# Mutating a minibinder against a DUF302 protein

The target was a DUF302 domain-containing protein from Variovorax sp. WS11: MRAMRPFILGAAALLTACASTSTVRPVSGAKFETVCIERNADVYVEDLLPAIEDAFRRNGIATRVFDTSPAPCPYRVTYAASRRWDLKPFMSDARISLYHDRELVGEATYALPSGVFGGGGINPDKWRGASFKIDPILDKMLASLKSPG

The starting binder had 69 residues: PPIPEEDIEILKDFLIDYIDRNDDDEELSEEDEELFMKGASLLNKIYNGEYLSEEDREEFEEIIERIKQ

This is the structural model for those sequences.
Amino acid sequence: MRAMRPFILGAAALLTACASTSTVRPVSGAKFETVCIERNADVYVEDLLPAIEDAFRRNGIATRVFDTSPAPCPYRVTYAASRRWDLKPFMSDARISLYHDRELVGEATYALPSGVFGGGGINPDKWRGASFKIDPILDKMLASLKSPG
Amino acid sequence: PPIPEEDIEILKDFLIDYIDRNDDDEELSEEDEELFMKGASLLNKIYNGEYLSEEDREEFEEIIERIKQ
Repeated sequence: MRAMRPFILGAAALLTACASTSTVRPVSGAKFETVCIERNADVYVEDLLPAIEDAFRRNGIATRVFDTSPAPCPYRVTYAASRRWDLKPFMSDARISLYHDRELVGEATYALPSGVFGGGGINPDKWRGASFKIDPILDKMLASLKSPG
Repeated sequence: PPIPEEDIEILKDFLIDYIDRNDDDEELSEEDEELFMKGASLLNKIYNGEYLSEEDREEFEEIIERIKQ
């Protein structure tokens, strides 16, 4: 067995510490064609809802936005996000969750590291819009549904 | 001596302009990226009330001169 080189990965971890963190729970279960997105008036990241709609539609899934329960279809998307201020506003974190009949069946999260410069460090991409931040993780979350039939 | 407020505003305007250009997918020079990284670090020290060394003050003045070019 060759000696492991964990300290080399430590240098790579420093690069990761300067970037966002993301988690993805890929969608499981049966294929579906429509989701209902519950509008969240407590989210002040104004481009997030359009970005979520575009991400689902790009993956072949129609969207319907609704304001009051119950959802008009069995697949429900909820979202939450925080806006912070440093020179300009930026989205510091987001969570997009997909439910089928109250069961969580997919989820994607985005977060900037806490700390320096109001969080997220000095990376200018921290001020990029919602689509820049969530498109990769929503594409990953929805990847299994794009399989040709 | 304290750093002039007008120079702090010049730096802030540059940093915001850089952020906006990056958001518009504009090509950004290596020099502008260097100025952004150094300038943002110094501005963070100023806003947190951290002591600025003589090297920090010299770097701040250099950044302001390069921004004005």

The site comprised the target's loop residues D86, L87, K88, F117, G121, I122 and R128, along with its helical residues P124, D125 and W127. Every structure and outcome here was computed, and none was measured in a laboratory.

Each trial mutated the best binder so far, called the reference. This was initially the starting design, which could not be placed reliably on the target.

## The two binder helices

Trial 1 combined I16L, I19S and N22K, and the computed result was weaker binding. All three lay in binder helix 1, where they reshaped one nonpolar side chain, made another small and polar, and added a positive charge. The pose stayed uncertain, so contacts offered no explanation.

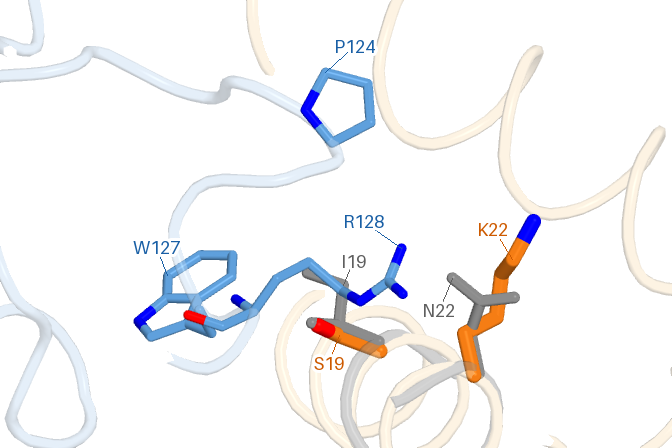
Binder mutations I19S and N22K near target P124, W127 and R128, with the old binder laid onto the new pose (old side chains gray, new ones orange, target residues blue). These views use one predicted model apiece and draw its polar contacts as dashes; the text goes by what most predictions agree on, which may be fewer bonds.

In trial 2, the L15M, I19M and D25E variant was predicted to associate less readily than the reference. Flexible methionines replaced branched side chains in helix 1, and a loop acid grew longer, but no dependable pose emerged.

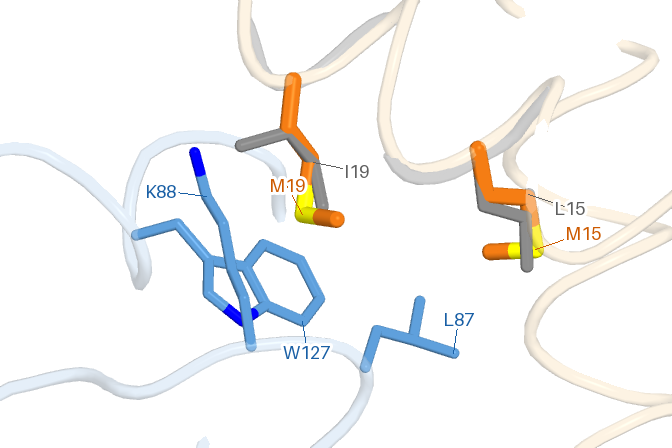
I19M and L15M near target L87, K88 and W127, with the old binder laid onto the new pose.

For trial 3, with D20P, F36W and N44V, predicted affinity fell. Proline tends to disrupt helices and may have disturbed helix 1, but with the placement still unresolved, neither it nor the two helix 2 mutations could be singled out.

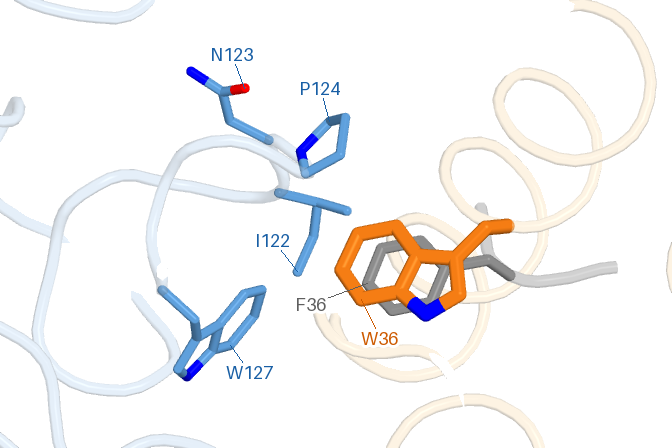
F36W near target I122, N123, P124 and W127.

Trial 4 made N22D alone, and modelled binding deteriorated. A neutral amide in helix 1 became an acid of similar size. Neither version had trustworthy contacts to compare.

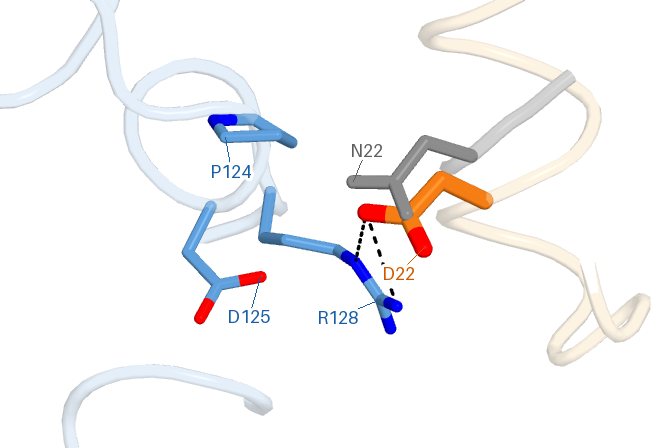
N22D near target P124, D125 and R128.

## Helix 2 and the target loops

In trial 5, N44H greatly boosted predicted binding. The binder now had a well-defined pose, in which H44 of helix 2 hydrogen-bonded to target D86 and lay against D86, F117 and I122. Histidine offers both a hydrogen-bond donor and a flat ring, which probably suited this meeting of an acid and nonpolar side chains. The variant became the reference.

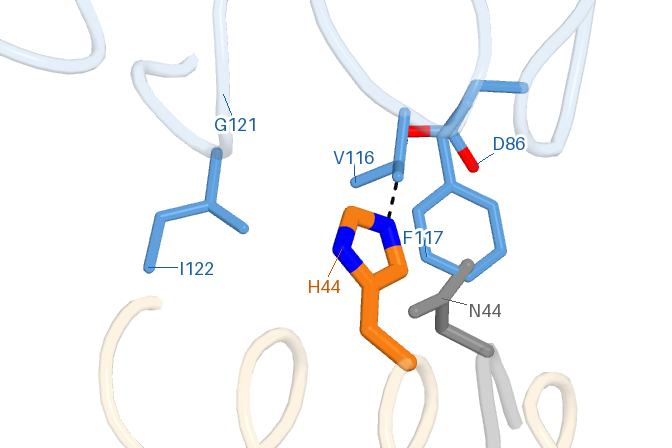
N44H with target D86, V116, F117, G121 and I122.

Trial 6 carried E33R, A40Y and H44D, and was predicted to underperform the reference by a wide margin. R33 newly reached target P124. Where A40 had met only target I122, Y40 added L87, W127 and a hydrogen bond to D86. D44, however, kept only F117, losing the histidine's hold on D86 and I122. An acid near D86 may have been repelled, although this was not tested alone.

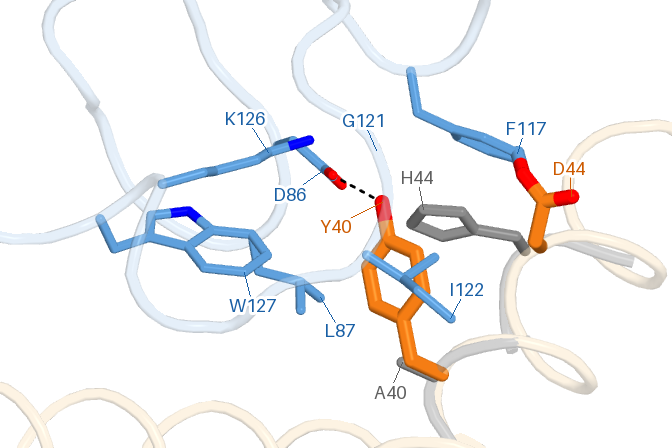
A40Y and H44D with target D86, L87, F117, G121, I122, K126 and W127.

For trial 7, Y47M, computed binding was essentially unaltered. Both side chains rested against target F117, suggesting that this helix 2 contact did not require an aromatic ring. The reference kept Y47.

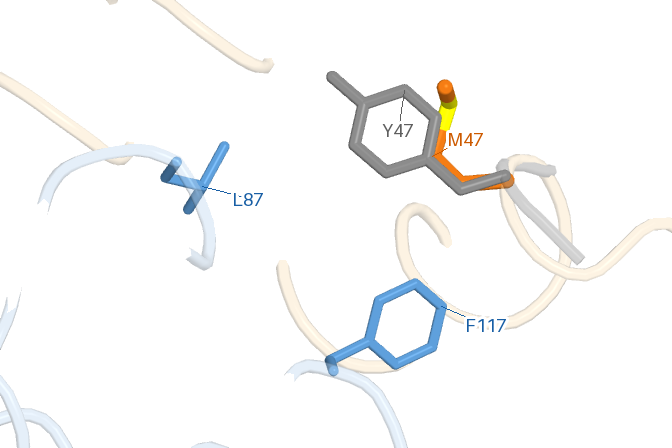
Y47M with target L87 and F117.

In trial 8, the A40M variant was predicted to associate more readily. Alanine had touched only target I122, whereas methionine also reached L87 and W127, probably filling nonpolar space that a methyl group left empty. Binder K12, I16 and L43 gained contact with L87 too, although binder N22 lost a hydrogen bond to the target's P124 backbone. M40 was carried forward.

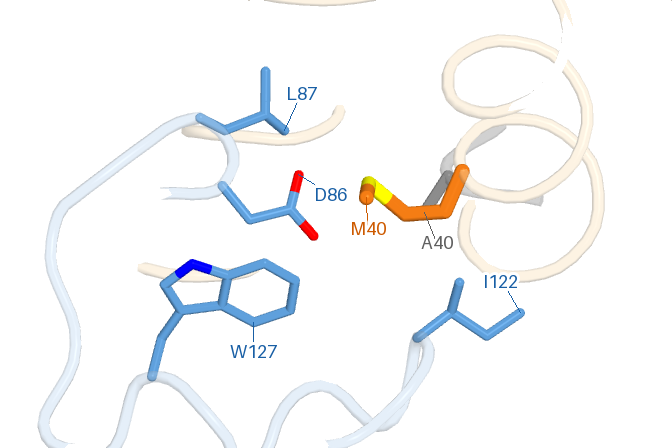
A40M with target D86, L87, I122 and W127.

With I16V, F36L and M37L in trial 9, predicted affinity fell sharply. In the reference, I16 had contacted target L87 and K88, F36 had covered P124 and W127, and M37 had met I122. The variant could no longer be placed with confidence. All the replacements were nonpolar, so size and shape seemed to matter as well as hydrophobicity.

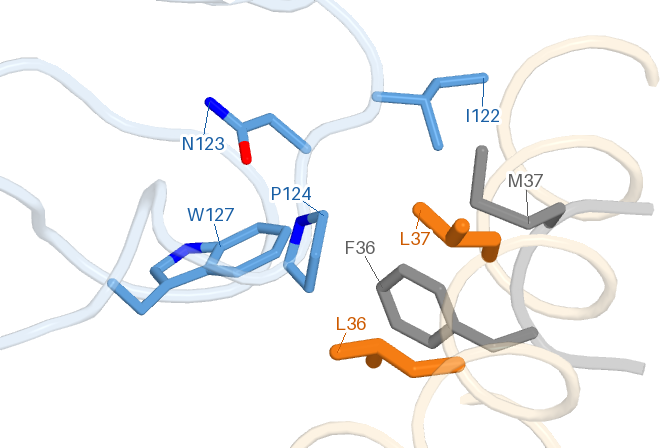
M37L and F36L near target I122, N123, P124 and W127.

## The polar contacts at R128 and D86

Trial 10 introduced N22H, and modelled binding remained about the same. Like asparagine, the histidine touched target P124 and hydrogen-bonded to D125, and it added packing and hydrogen bonds with R128. Meanwhile, binder D23 lost its packing and salt bridge with R128, so gain and loss may have cancelled. N22 stayed.

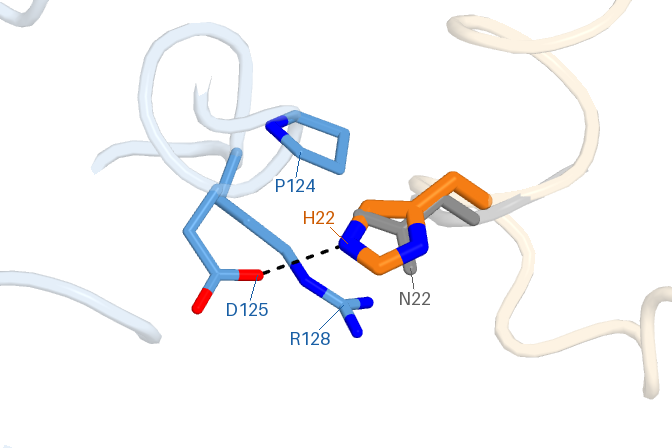
N22H with target P124, D125 and R128.

In trial 11, D23N, L43N and Y47M together boosted predicted binding. D23 had formed a salt bridge with target R128 and a hydrogen bond to the G129 backbone. N23 stayed against R128 but bonded to the W127 backbone, whose carbonyl could accept a hydrogen bond from an amide. N43 only grazed target L87, where leucine had packed, and M47 kept the F117 contact. Binder N22 regained its bond to the P124 backbone, while I16 left L87.

Y47M had been neutral earlier, which pointed toward the other mutations without separating them. All three entered the reference.

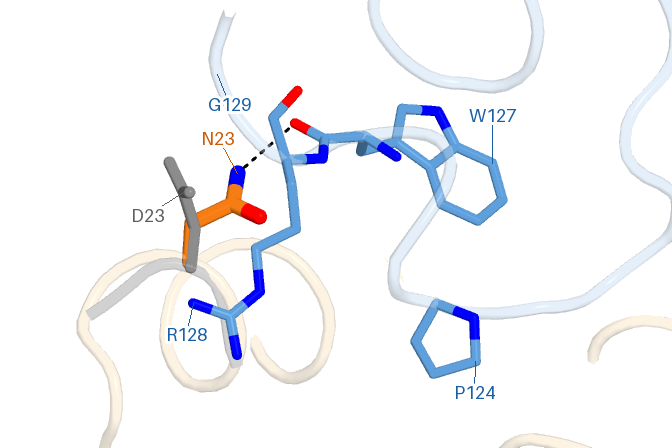
D23N with target P124, W127, R128 and G129.

Trial 12, carrying H44S, was predicted to underperform the reference. Serine still touched target F117 but lost both the hydrogen bond and the packing with D86, probably because it was too short. Binder M47 and N48 also came away from F117, suggesting that the histidine had helped seat this part of helix 2.

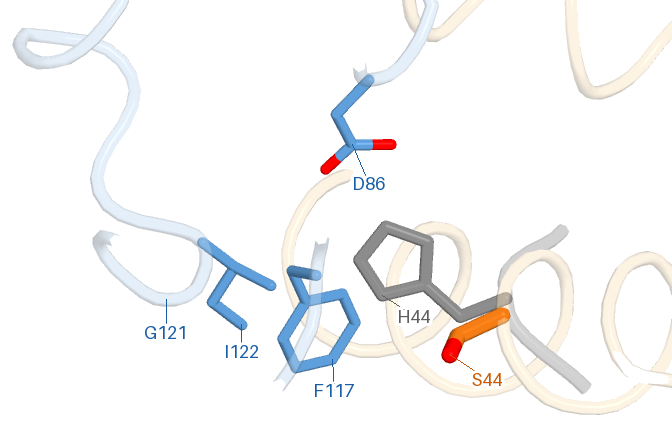
H44S with target D86, F117, G121 and I122.

## The nonpolar face and its rim

For trial 13, which combined K12Q, Y18I and I19A in helix 1, computed binding was much weaker. Q12 retained target L87 and A19 retained W127, but I18 lost the tyrosine's contact with P124. The pose shifted, parting binder I16 from target K88 and binder M47 from F117. Smaller side chains at 18 and 19 may have left the helix poorly supported.

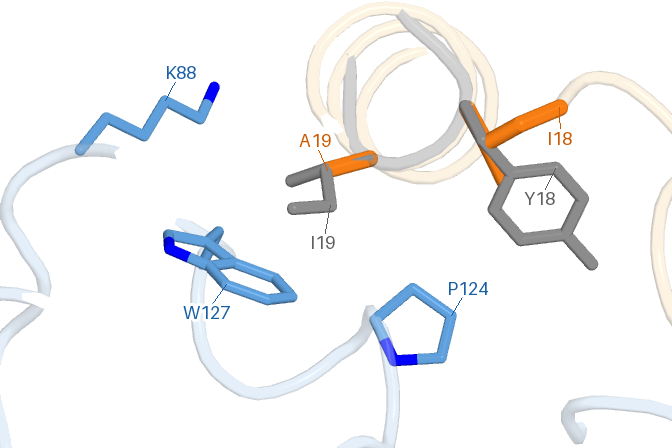
I19A and Y18I near target K88, P124 and W127, with the old binder laid onto the new pose.

In trial 14, the L15S, D20A and M47Q variant was predicted to associate less readily. S15 scarcely reached target L87, which leucine had covered, and A20 gave up the salt bridge to target K88. Q47 remained against F117. Either loss could have contributed, and binder I16's return to L87 apparently did not compensate.

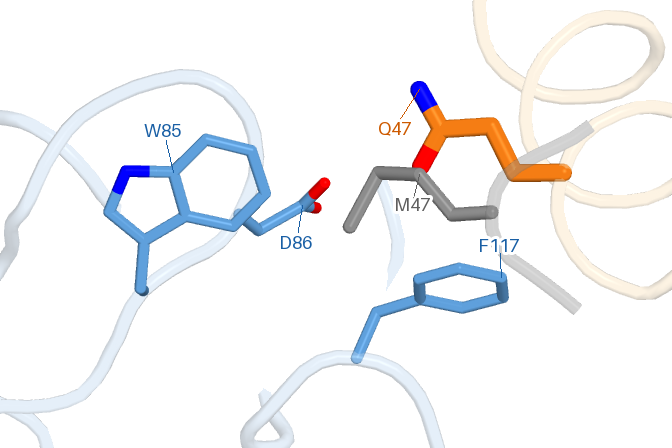
M47Q with target W85, D86 and F117.

For F36L alone, in trial 15, predicted affinity fell. Phenylalanine had spanned target P124 and W127, whereas leucine reached only P124. The broader ring was probably needed to bridge them, and its removal may also have contributed in trial 9.

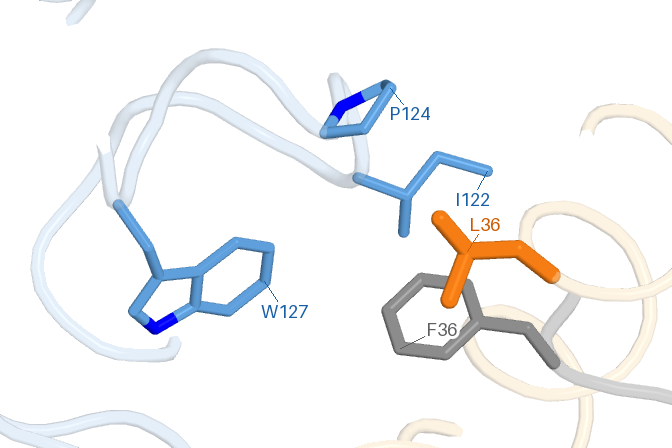
F36L with target I122, P124 and W127.

Trial 16 made L15N, and modelled binding deteriorated severely. Leucine had lain against target L87, and with asparagine the pose became unreliable. A polar amide presumably made a poor partner for that nonpolar side chain. Serine here had accompanied a milder decline, though alongside other mutations.

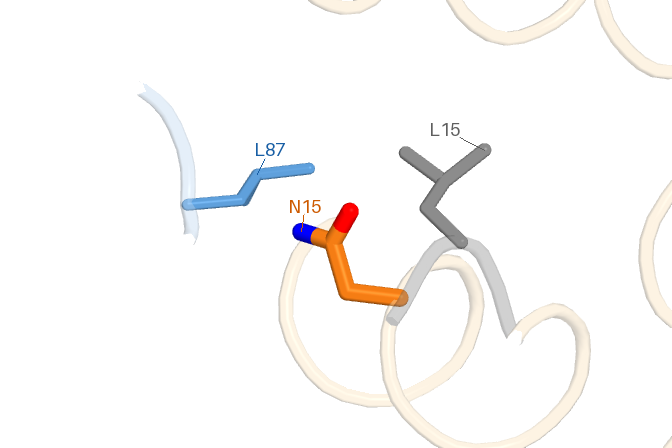
L15N near target L87, with the variant laid onto the earlier design's pose.

In trial 17, D25W, M40Y and H44W impaired predicted binding. W25 traded the binder loop's salt bridge with target R128 for packing against R128 and F132. Y40 kept the methionine's partners and added target F117 and a hydrogen bond to D86, while W44 lay against F117 and G118, away from D86. Binder K12 and M47 lost their contacts, so the bulky rings may have displaced their neighbours.

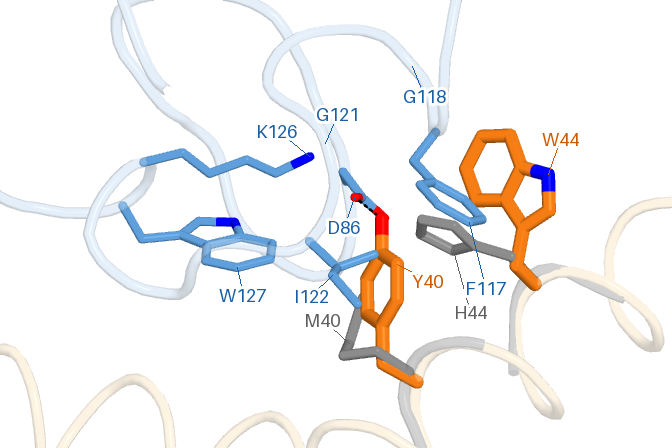
M40Y and H44W with target D86, F117, G118, G121, I122, K126 and W127.

Trial 18, with Y18A, I19L and D25N, was predicted to underperform the reference. A18 lost target P124, while L19 added K88 and P124 to the isoleucine's W127 contact. N25 reduced the R128 salt bridge to a hydrogen bond. Binder N22 also lost its bonds to P124 and D125, and binder F36 left W127, suggesting a loosening that spread beyond the mutated positions.

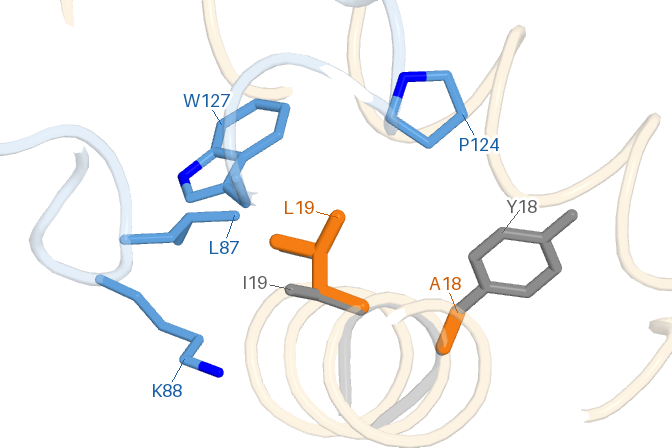
I19L and Y18A near target L87, K88, P124 and W127, with the old binder laid onto the new pose.

For D25E, M40Y and N48Q in trial 19, computed binding was weaker. E25 preserved the salt bridge with target R128, but Q48 lost the asparagine's contact with F117. Y40 again covered more surface than methionine and hydrogen-bonded to target D86 and K126, while binder H44 lost its own bond to D86. Tyrosine may have competed for that acid, although it was never tested alone.

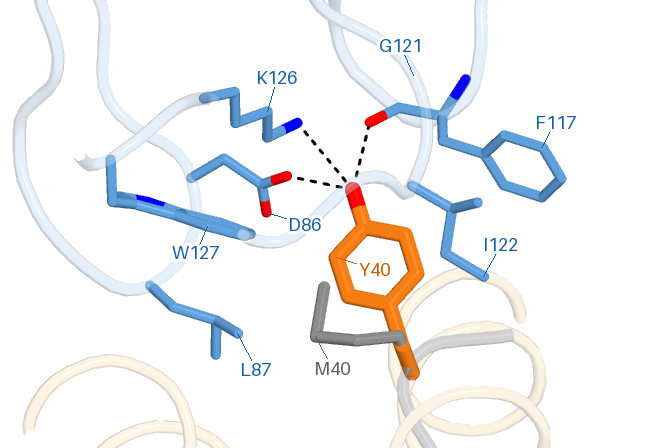
M40Y with target D86, L87, F117, G121, I122, K126 and W127.

## The assembled interface

The best design came from trial 11 and carried D23N, A40M, L43N, N44H and Y47M. It had a confident pose and was predicted to bind far better than the start.

Its sequence was: PPIPEEDIEILKDFLIDYIDRNNDDEELSEEDEELFMKGMSLNHKIMNGEYLSEEDREEFEEIIERIKQ

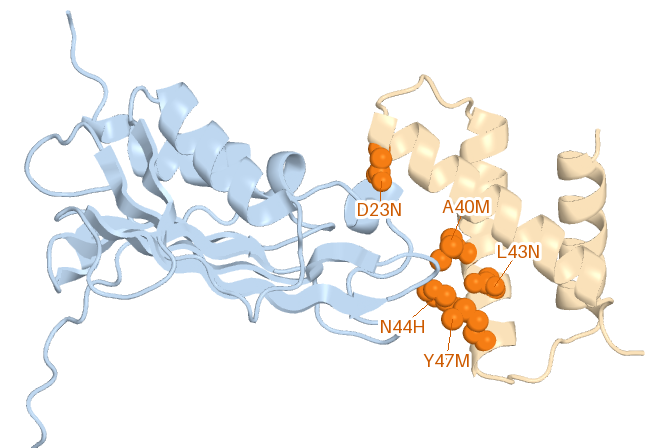
The final complex, with the target pale blue, the binder pale orange and the side chains that differ from the start as orange spheres.

## What this target wants from a binder

The predictions favored nonpolar cover for target L87, I122, P124 and W127, with a hydrogen bond to D86 beside it. Single mutations gave the clearest evidence: histidine at binder position 44 for D86 and F117, methionine at 40 to span L87, I122 and W127, phenylalanine at 36 for P124 and W127, and leucine at 15 for L87. Position 47 accepted tyrosine or methionine, and position 22 asparagine or histidine.

Evidence from combined mutations was less direct. It favored keeping binder I16, Y18, I19 and M37 for packing, N23 for the target's W127 backbone, and acids at 20 and 25 opposite target K88 and R128.

The predictions argued against shrinking the side chains at 36 or 44 and against a polar residue at 15. They also cast doubt on an acid at 44 and on bulkier rings at 40 and 44, where extra contacts came with the loss of existing ones.